# Reading a minibinder interface, one side chain at a time

The target, a VCBS repeat-containing protein from Rotaria magnacalcarata (possibly a single domain of it): MGIFLGYGNGNFTAQTTFATGSSPYSLAVGDFNSDNRLDVVVVNFANANIGIFLSQGNGTFSAQRTFATGSSPYSIAVGDLNNDNRLDVVVANAGSATVSILLGYGNGSFTTQMAFASGLYPTSVVVGDFNNDTQADIADGNSSGASVTVFLQTC

The starting minibinder, 92 residues long: MSFEEIRELVLERFEEVRELLGLSEEFEIVNISGPELIEEDGKFRFKLKFELRNKDDPSDIISVEAIYYPEYNMFSFHLYGGKKIEAILAQQ

Predicted starting complex, target first:
Amino acid sequence: MGIFLGYGNGNFTAQTTFATGSSPYSLAVGDFNSDNRLDVVVVNFANANIGIFLSQGNGTFSAQRTFATGSSPYSIAVGDLNNDNRLDVVVANAGSATVSILLGYGNGSFTTQMAFASGLYPTSVVVGDFNNDTQADIADGNSSGASVTVFLQTC
Amino acid sequence: MSFEEIRELVLERFEEVRELLGLSEEFEIVNISGPELIEEDGKFRFKLKFELRNKDDPSDIISVEAIYYPEYNMFSFHLYGGKKIEAILAQQ
């Protein structure tokens, strides 16, 4: 993982690097431990997990903690999926044709994944309230396979 | 709930997806089969299959596989095939 710190004028510092798992394909940012600092979660494609890096507030990060997903995770999205004001993650698992949902505890750790069937080879995923029911919903897609899956939660 | 009630519930929820993806006006739902009861890891799910056929181009068909997860109060709708789905994916 490479970090460039912005000066606020379109210029950036030299890169600082932090070790990830193998073949990190995607990342997302959010406050996963409720400390008002943005943390980073990465998708480790070859290891079938996600890795979380907790920000220490000065452009440095904790050592990666990992959480299992389906096989060949390719894409990650962040949202509050159970309305507890803690960030959760959704992972598109291209190898297992599933979506993983991992619920955040608010301390930088996650539940064991819940896996849901998707179409073949999902490579992108997004989270949002698509039907305006205040419940976060999930969509995934495979641009090479010309398919989309929409997951709707109901109250 | 009966299988017929589940079928109606799934199709009712699918209207939200049609609206989201801009498929409500030009496409009609055809060839509905199911629901099929599936048990996996001690949990039940119901699978429905159907198609969206473009009224203006009947060869433009989108296949839909829908799953209702009663334990999670969640629905999934997998749409594939057809020209409109390719266009939607290209805009991501």
């Amino acid at each position: 993982m490479g970090i460039f710190l912005g000066y606020g004028n379109g210029n950036f510092t030299a890169q600082t690097t932090f070790a990830t798992g193998s073949s990190p394909y995607s990342l997302a940012v959010g406050d996963f431990n409720s400390d008002n600092r943005l943390d980073v979660v990465v998708v480790n494609f070859a290891n079938a997990n996600i890795g979380i890096f907790l920000s220490q507030g000065n452009g440095t990060f904790s050592a990666q903690r990992t959480f299992a997903t389906g096989s060949s995770p390719y894409s990650i999205a962040v949202g509050d999926l159970n309305n507890d004001n803690r960030l959760d993650v959704v992972v598109a698992n291209a190898g297992s044709a599933t979506v993983s949902i991992l619920l955040g505890y608010g301390n930088g750790s996650f539940t064991t994944q819940m896996a849901f069937a998707s179409g073949l080879y999902p490579t992108s995923v997004v989270v949002g309230d698509f039907n305006n029911d205040t419940q976060a919903d999930i969509a995934d897609g495979n641009s090479s396979g010309a398919s989309v899956t929409v997951f709707l939660q109901t109250c | 709930m009966s299988f017929e009630e589940i079928r109606e519930l799934v199709l009712e929820r699918f209207e939200e997806v049609r609206e989201l993806l801009g498929l409500s006006e030009e496409f009609e739902i055809v060839n509905i089969s199911g629901p099929e009861l599936i048990e996996e890891d001690g949990k039940f799910r119901f699978k429905l299959k159907f198609e969206l056929r473009n009224k203006d181009d009947p060869s433009d068909i989108i296949s839909v596989e829908a799953i209702y997860y009663p334990e999670y109060n969640m629905f999934s709708f997998h749409l594939y095939g057809g020209k409109k789905i390719e266009a939607i994916l290209a805009q991501q």

The site centers on a target strand that runs through Val148, Val150, Leu152 and Thr154. Strand 5 of the binder lies alongside it, with Leu79, Phe77, Phe75 and Asn73 forming backbone hydrogen bonds to those respective residues. The binder's helix 1 covers target Phe130, Val150 and Leu152, while binder Tyr69, Tyr72 and Met74 gather around target Phe116. Helix 2 meets the target near its Ser147.

Every structure here is predicted, and every verdict on binding is computed from those structures rather than measured. Each mutant is built on the best design so far, called the reference, and compared with it.

## Helix 1 and the hydrophobic patch

Under L20I, predicted binding to the target is better. Binder residue 20, in helix 1, touches target Phe130 as either leucine or isoleucine, but in the mutant its neighbor Leu21 also reaches target Val150. Isoleucine is the same size as leucine and branches closer to the backbone, which may let the helix settle more snugly on this nonpolar surface. L20I is carried forward.

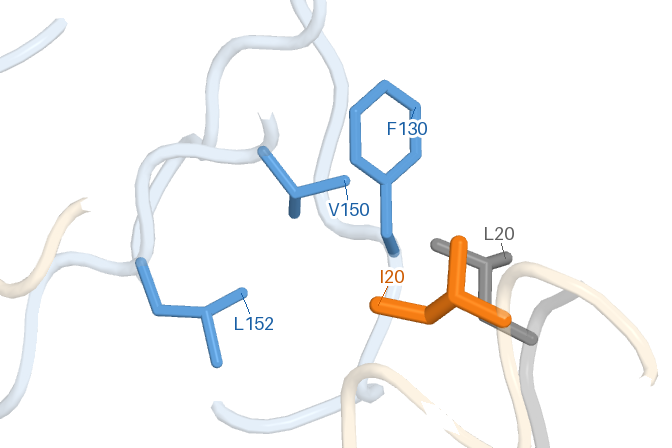
L20I, with the old side chain in gray, the new one in orange, and target Phe130, Val150 and Leu152 in blue. In every panel, a dashed line is a polar contact in that particular model; the text follows the consensus of the predictions, so the two can differ.

In the predictions, V17W appears to compromise binding severely. Val17, a turn away in the same helix, rests against target Val150 and Leu152. With tryptophan there, the binder cannot be placed reliably on the target, so there are no new contacts to inspect. The likely trouble is that a double ring cannot fit a space suited to valine, and Val17 stays.

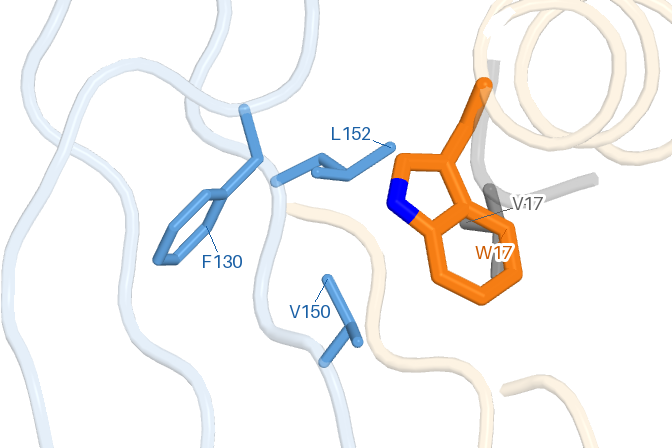
V17W beside target Phe130, Val150 and Leu152.

## The two ends of the target strand

The modelled grip of the L79R mutant on the target loosens. Binder residue 79, in strand 5, keeps its backbone hydrogen bonding to target Val148, but binder His78, Tyr80 and Ile85 all lose their packing against target Ser147. A long, charged side chain may unsettle this end of the interface even while the strands remain paired. The reference keeps leucine.

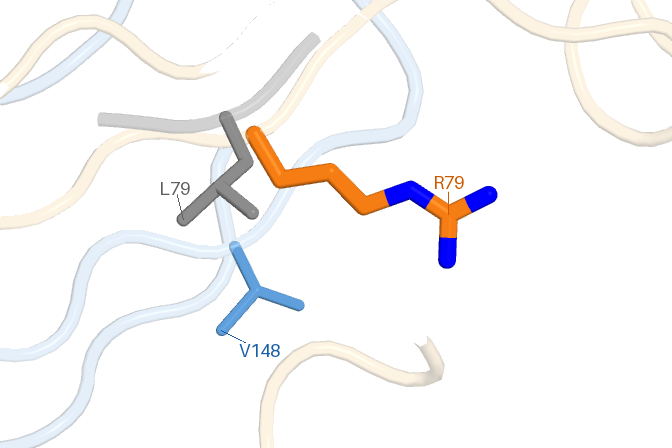
L79R next to target Val148.

With R13M in place, the binder is predicted to outperform the reference. Arg13, in helix 1, leans on target Thr154, and methionine holds that contact while adding target Leu152. A flexible, uncharged side chain plausibly suits the leucine surface better than one ending in a charge that prefers water. R13M joins L20I in the reference.

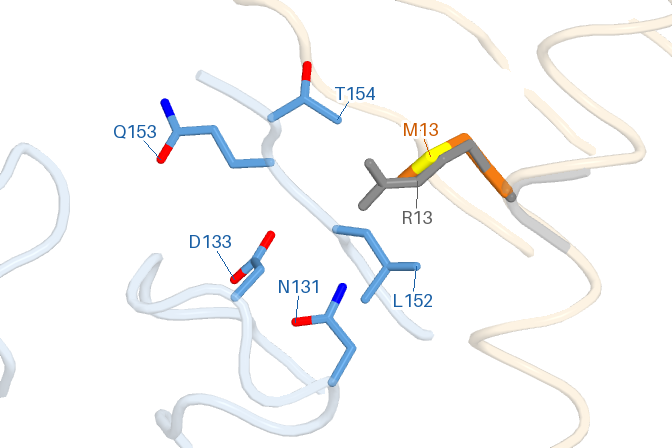
R13M among target Asn131, Asp133, Leu152, Gln153 and Thr154.

## Around target Phe130 and Val150

Under I20S, computed binding is much worse. The binder's Ile20 lies against target Phe130, whereas serine forms a hydrogen bond to that residue's backbone. Binder Leu21 loses target Val150 and binder Phe75 loses target Thr154, although strand 5 picks up other contacts. A small polar group seems a poor exchange for hydrophobic bulk here, so isoleucine remains.

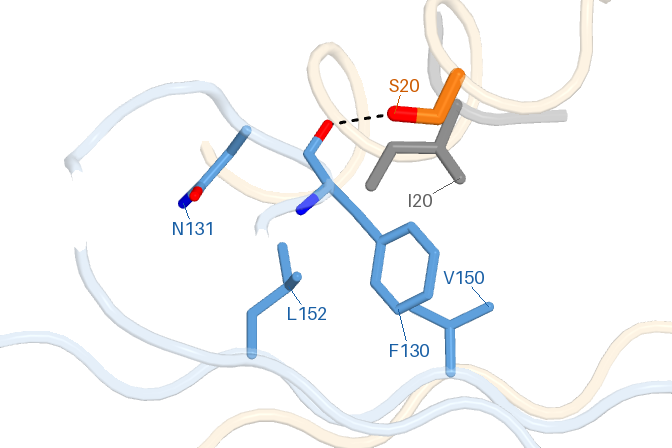
I20S with target Phe130, Asn131, Val150 and Leu152.

The calculations suggest that F77R badly weakens binding. Phe77 sits in the middle of the binder's strand 5, paired through its backbone with target Val150, and the arginine mutant yields no trustworthy arrangement of the complex. Arginine could in principle make the same backbone bonds, so the problem is probably a charge replacing a nonpolar ring near target Val150 and Leu152. The mutation is dropped.

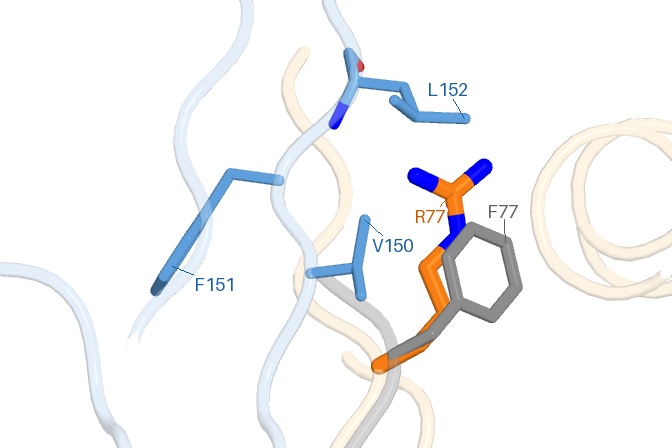
F77R alongside target Val150, Phe151 and Leu152.

## Side chains along strand 5

The predicted grip of the L79Y mutant loosens sharply. Like the binder's leucine, tyrosine pairs with the backbone of target Val148, and it also presses against that residue. Binder Asn73 and His78 gain contacts too, while binder Leu21 loses touch with target Val150. The large ring may shift the neighboring packing, though the contacts hardly explain so steep a fall. Leucine is retained.

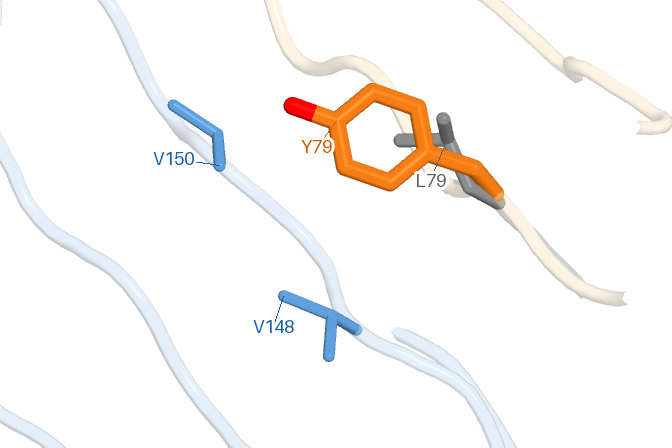
L79Y near target Val148 and Val150.

With L79F in place, the binder is expected to underperform the reference. The backbone link to target Val148 persists and binder Asn73 gains a hydrogen bond to target Thr154, so the contacts show no obvious defect. Phenylalanine is tyrosine without the hydroxyl, and its milder penalty suggests that the ring is awkward here and the hydroxyl adds to the cost. This mutant is also set aside.

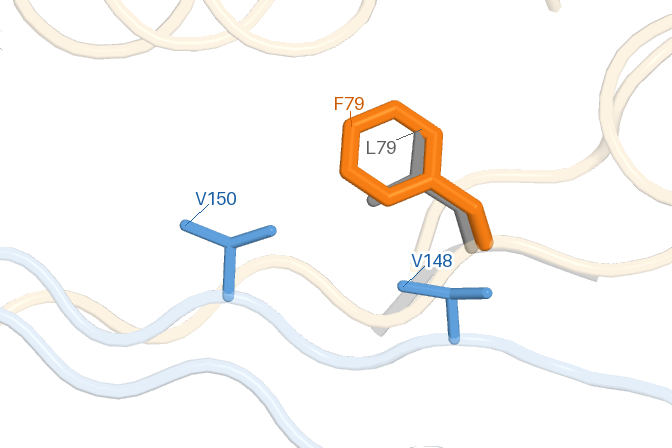
L79F with target Val148 and Val150.

Under M74V, modelled binding is worse. Met74, in the binder's strand 5, spans target Phe116, Phe151 and Gln153. Valine still meets Phe116 and Gln153 but no longer reaches Phe151. The position seems to need enough length to engage both of the target's aromatic rings, and methionine stays.

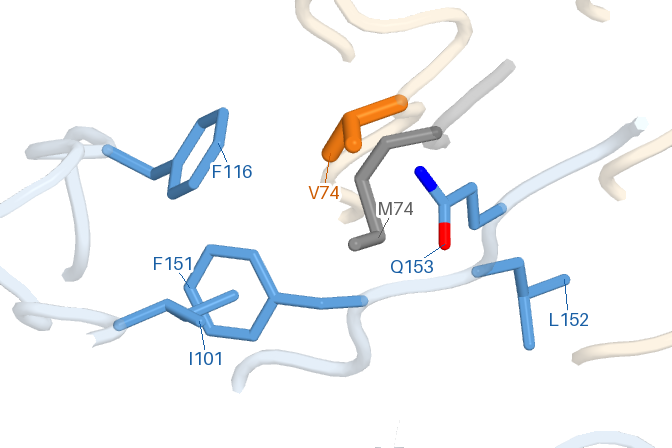
M74V amid target Ile101, Phe116, Phe151 and Gln153.

## Helix 1 over target Phe130

I20F appears to be neutral in the predictions. Phenylalanine keeps the contact that binder Ile20 makes with target Phe130 and extends to target Ala139 and Val150. Elsewhere, new hydrogen bonds form, but binder Tyr69 loses its bond to the backbone of target Ala117, and binder Met74 parts from target Gln153. Gains and losses may simply cancel. The position evidently has room for a ring, but the reference keeps isoleucine.

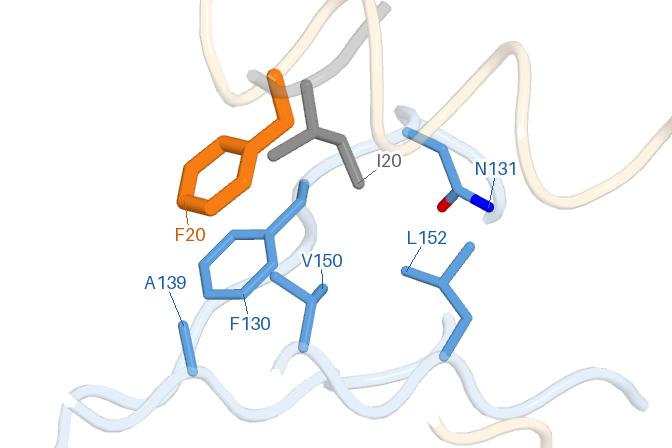
I20F facing target Phe130, Ala139, Val150 and Leu152.

## The polar and aromatic neighbors of strand 5

The computed grip of the H78N mutant tightens greatly. The binder's His78 touches target Gly119 and Ser147 and forms a hydrogen bond with the serine. Asparagine gives up that packing and instead forms hydrogen bonds with target Asn142, Ser147 and Thr149. Its compact amide can both donate and accept, and its geometry probably matches this polar cluster better than the histidine ring does. H78N enters the reference alongside L20I and R13M.

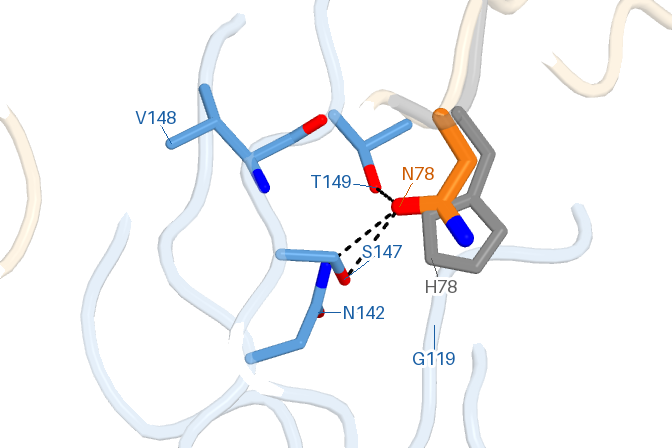
H78N with target Gly119, Asn142, Ser147 and Thr149.

With M74E in place, the binder falls far below the reference in predicted binding. Glutamate keeps methionine's contacts with target Phe116 and Gln153 but misses Phe151, and binder Tyr72 loses a backbone hydrogen bond to target Gln153. Valine misses the same ring at a smaller cost, so the extra penalty plausibly comes from putting a negative charge against an aromatic surface. The mutation is discarded.

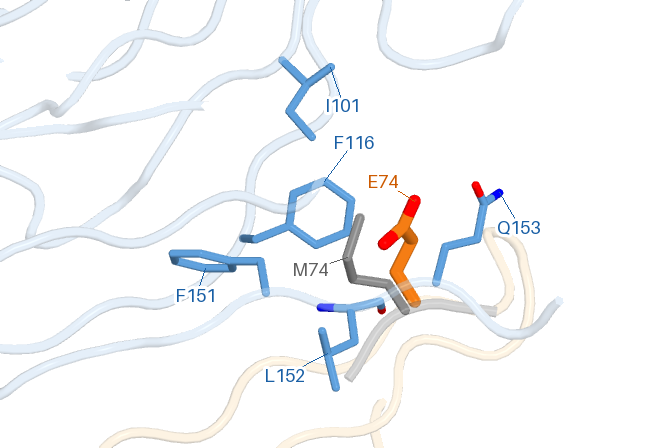
M74E beside target Ile101, Phe116, Phe151 and Gln153.

## Around target Asn131 and Leu152

Under E16G, predicted binding is essentially unaffected. Glu16, in the binder's helix 1, forms a hydrogen bond with target Asn131, whereas glycine only grazes target Asn131 and Leu152. The bond between binder Tyr72 and target Gln153 also disappears. Neither bond seems to contribute much, perhaps because water can satisfy the same groups. The reference is unchanged.

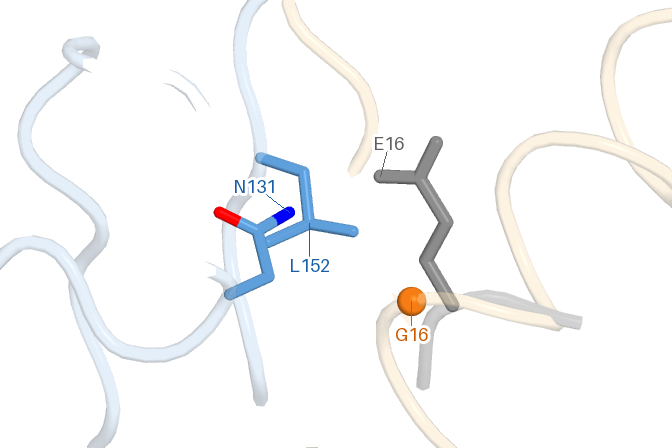
E16G near target Asn131 and Leu152.

Judging by the models, F75A greatly impairs binding. Alanine preserves the backbone pairing between the binder's Phe75 and target Leu152, but the surroundings shift. Binder Met74 trades target Phe151 for Leu152, and helix 1 makes new contacts with target Asn131 and Asp137. The ring may act as a brace that holds strand and helix in position, which a methyl group could not do. Phe75 stays.

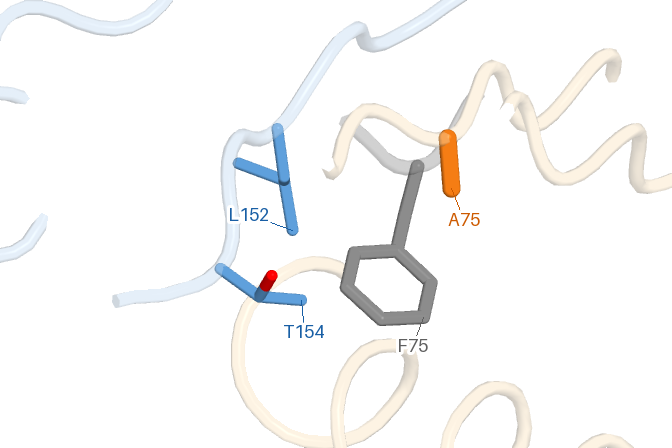
F75A next to target Leu152 and Thr154.

The expected grip of the E16Q mutant neither tightens nor loosens. Glutamine keeps the hydrogen bond that binder Glu16 makes to target Asn131 and adds some packing against it. Together with the glycine result, this suggests that neither the charge nor the side chain matters much here. The mutation is not carried forward.

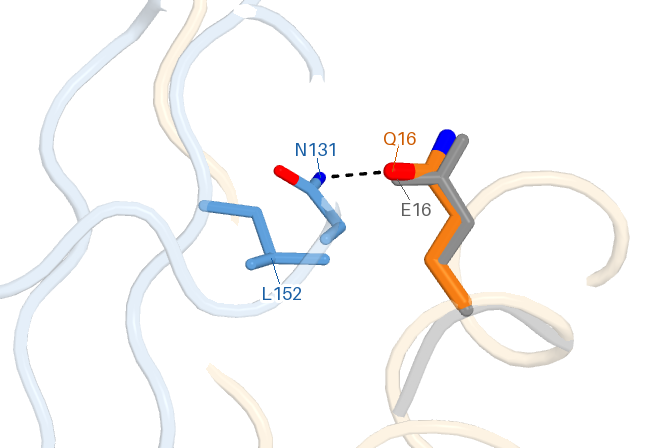
E16Q with target Asn131 and Leu152.

## Strand 5 at target Phe151 and Val148

With M74L in place, the binder roughly matches the reference in computed binding. Leucine touches target Phe116, Phe151 and Gln153 just as methionine does, although binder Tyr72 loses its hydrogen bond to Gln153. Unlike valine and glutamate, leucine reaches Phe151, supporting the idea that nonpolar reach is what counts. With nothing gained, methionine remains.

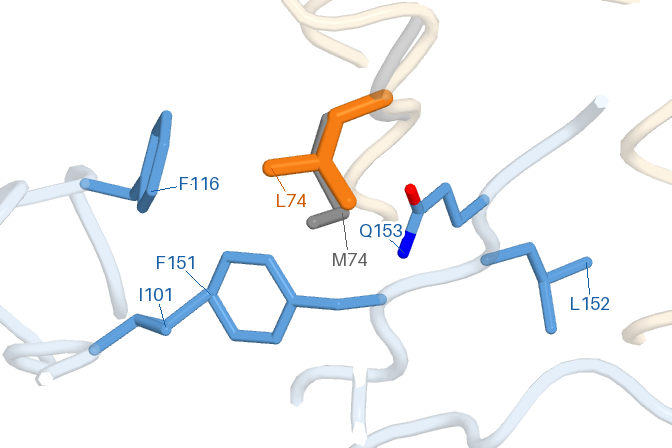
M74L among target Ile101, Phe116, Phe151 and Gln153.

Under L79V, predicted binding is about the same. Valine maintains the backbone pairing of binder Leu79 with target Val148, and no other contacts change. Set against arginine, tyrosine and phenylalanine, it points to a preference for modest aliphatic side chains at this position. The reference keeps leucine.

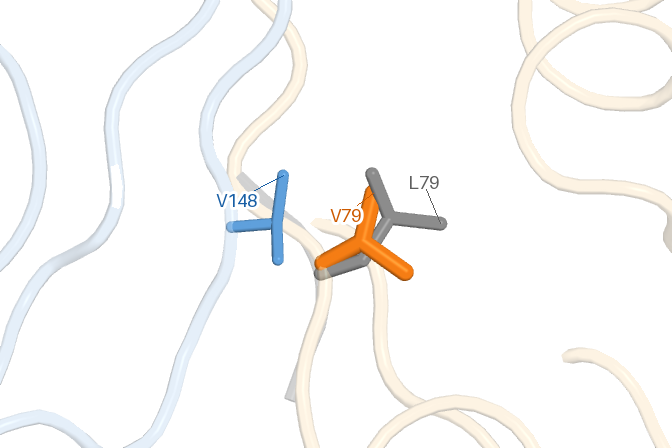
L79V beside target Val148.

## The whole interface

The best design of the run carries R13M, L20I and H78N. It is predicted to bind far better than the starting design, and its interface is modelled with confidence.

Its sequence: MSFEEIRELVLEMFEEVREILGLSEEFEIVNISGPELIEEDGKFRFKLKFELRNKDDPSDIISVEAIYYPEYNMFSFNLYGGKKIEAILAQQ

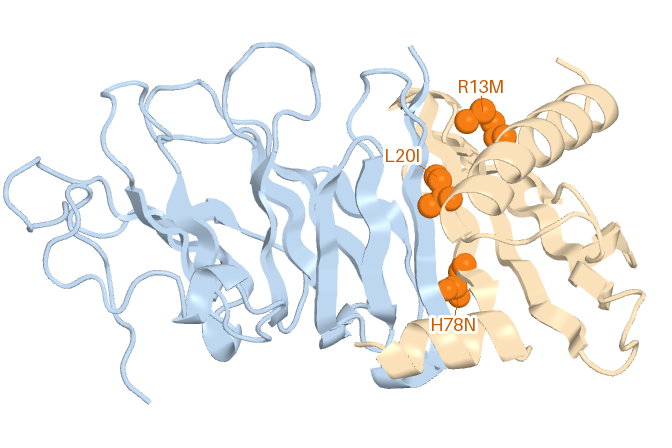
The final complex, with the target in pale blue, the binder in pale orange, and the side chains that differ from the start as orange spheres.

## What this target wants from a binder

The predictions favor a binder strand paired with the target from Val148 to Thr154, supported by well-fitted side chains. On the binder, that means keeping phenylalanine at 75 and 77, with methionine or leucine at 74 to reach both target Phe116 and Phe151. Binder position 78 does best with asparagine, whose amide meets target Asn142, Ser147 and Thr149, and position 79 suits leucine or valine.

On the binder's helix 1, the models favor a nonpolar face: methionine at 13, a small valine at 17, and isoleucine or phenylalanine at 20 over target Phe130. Binder position 16 is permissive, accepting glutamate, glutamine or glycine about equally.

The changes predicted to weaken binding are charge at binder positions 74, 77 or 79, bulky rings at 17 or 79, and loss of hydrophobic bulk at 20, 74 or 75. Intact backbone pairing and extra contacts do not guarantee a better prediction, so each side chain should match the size and polarity of the spot it occupies.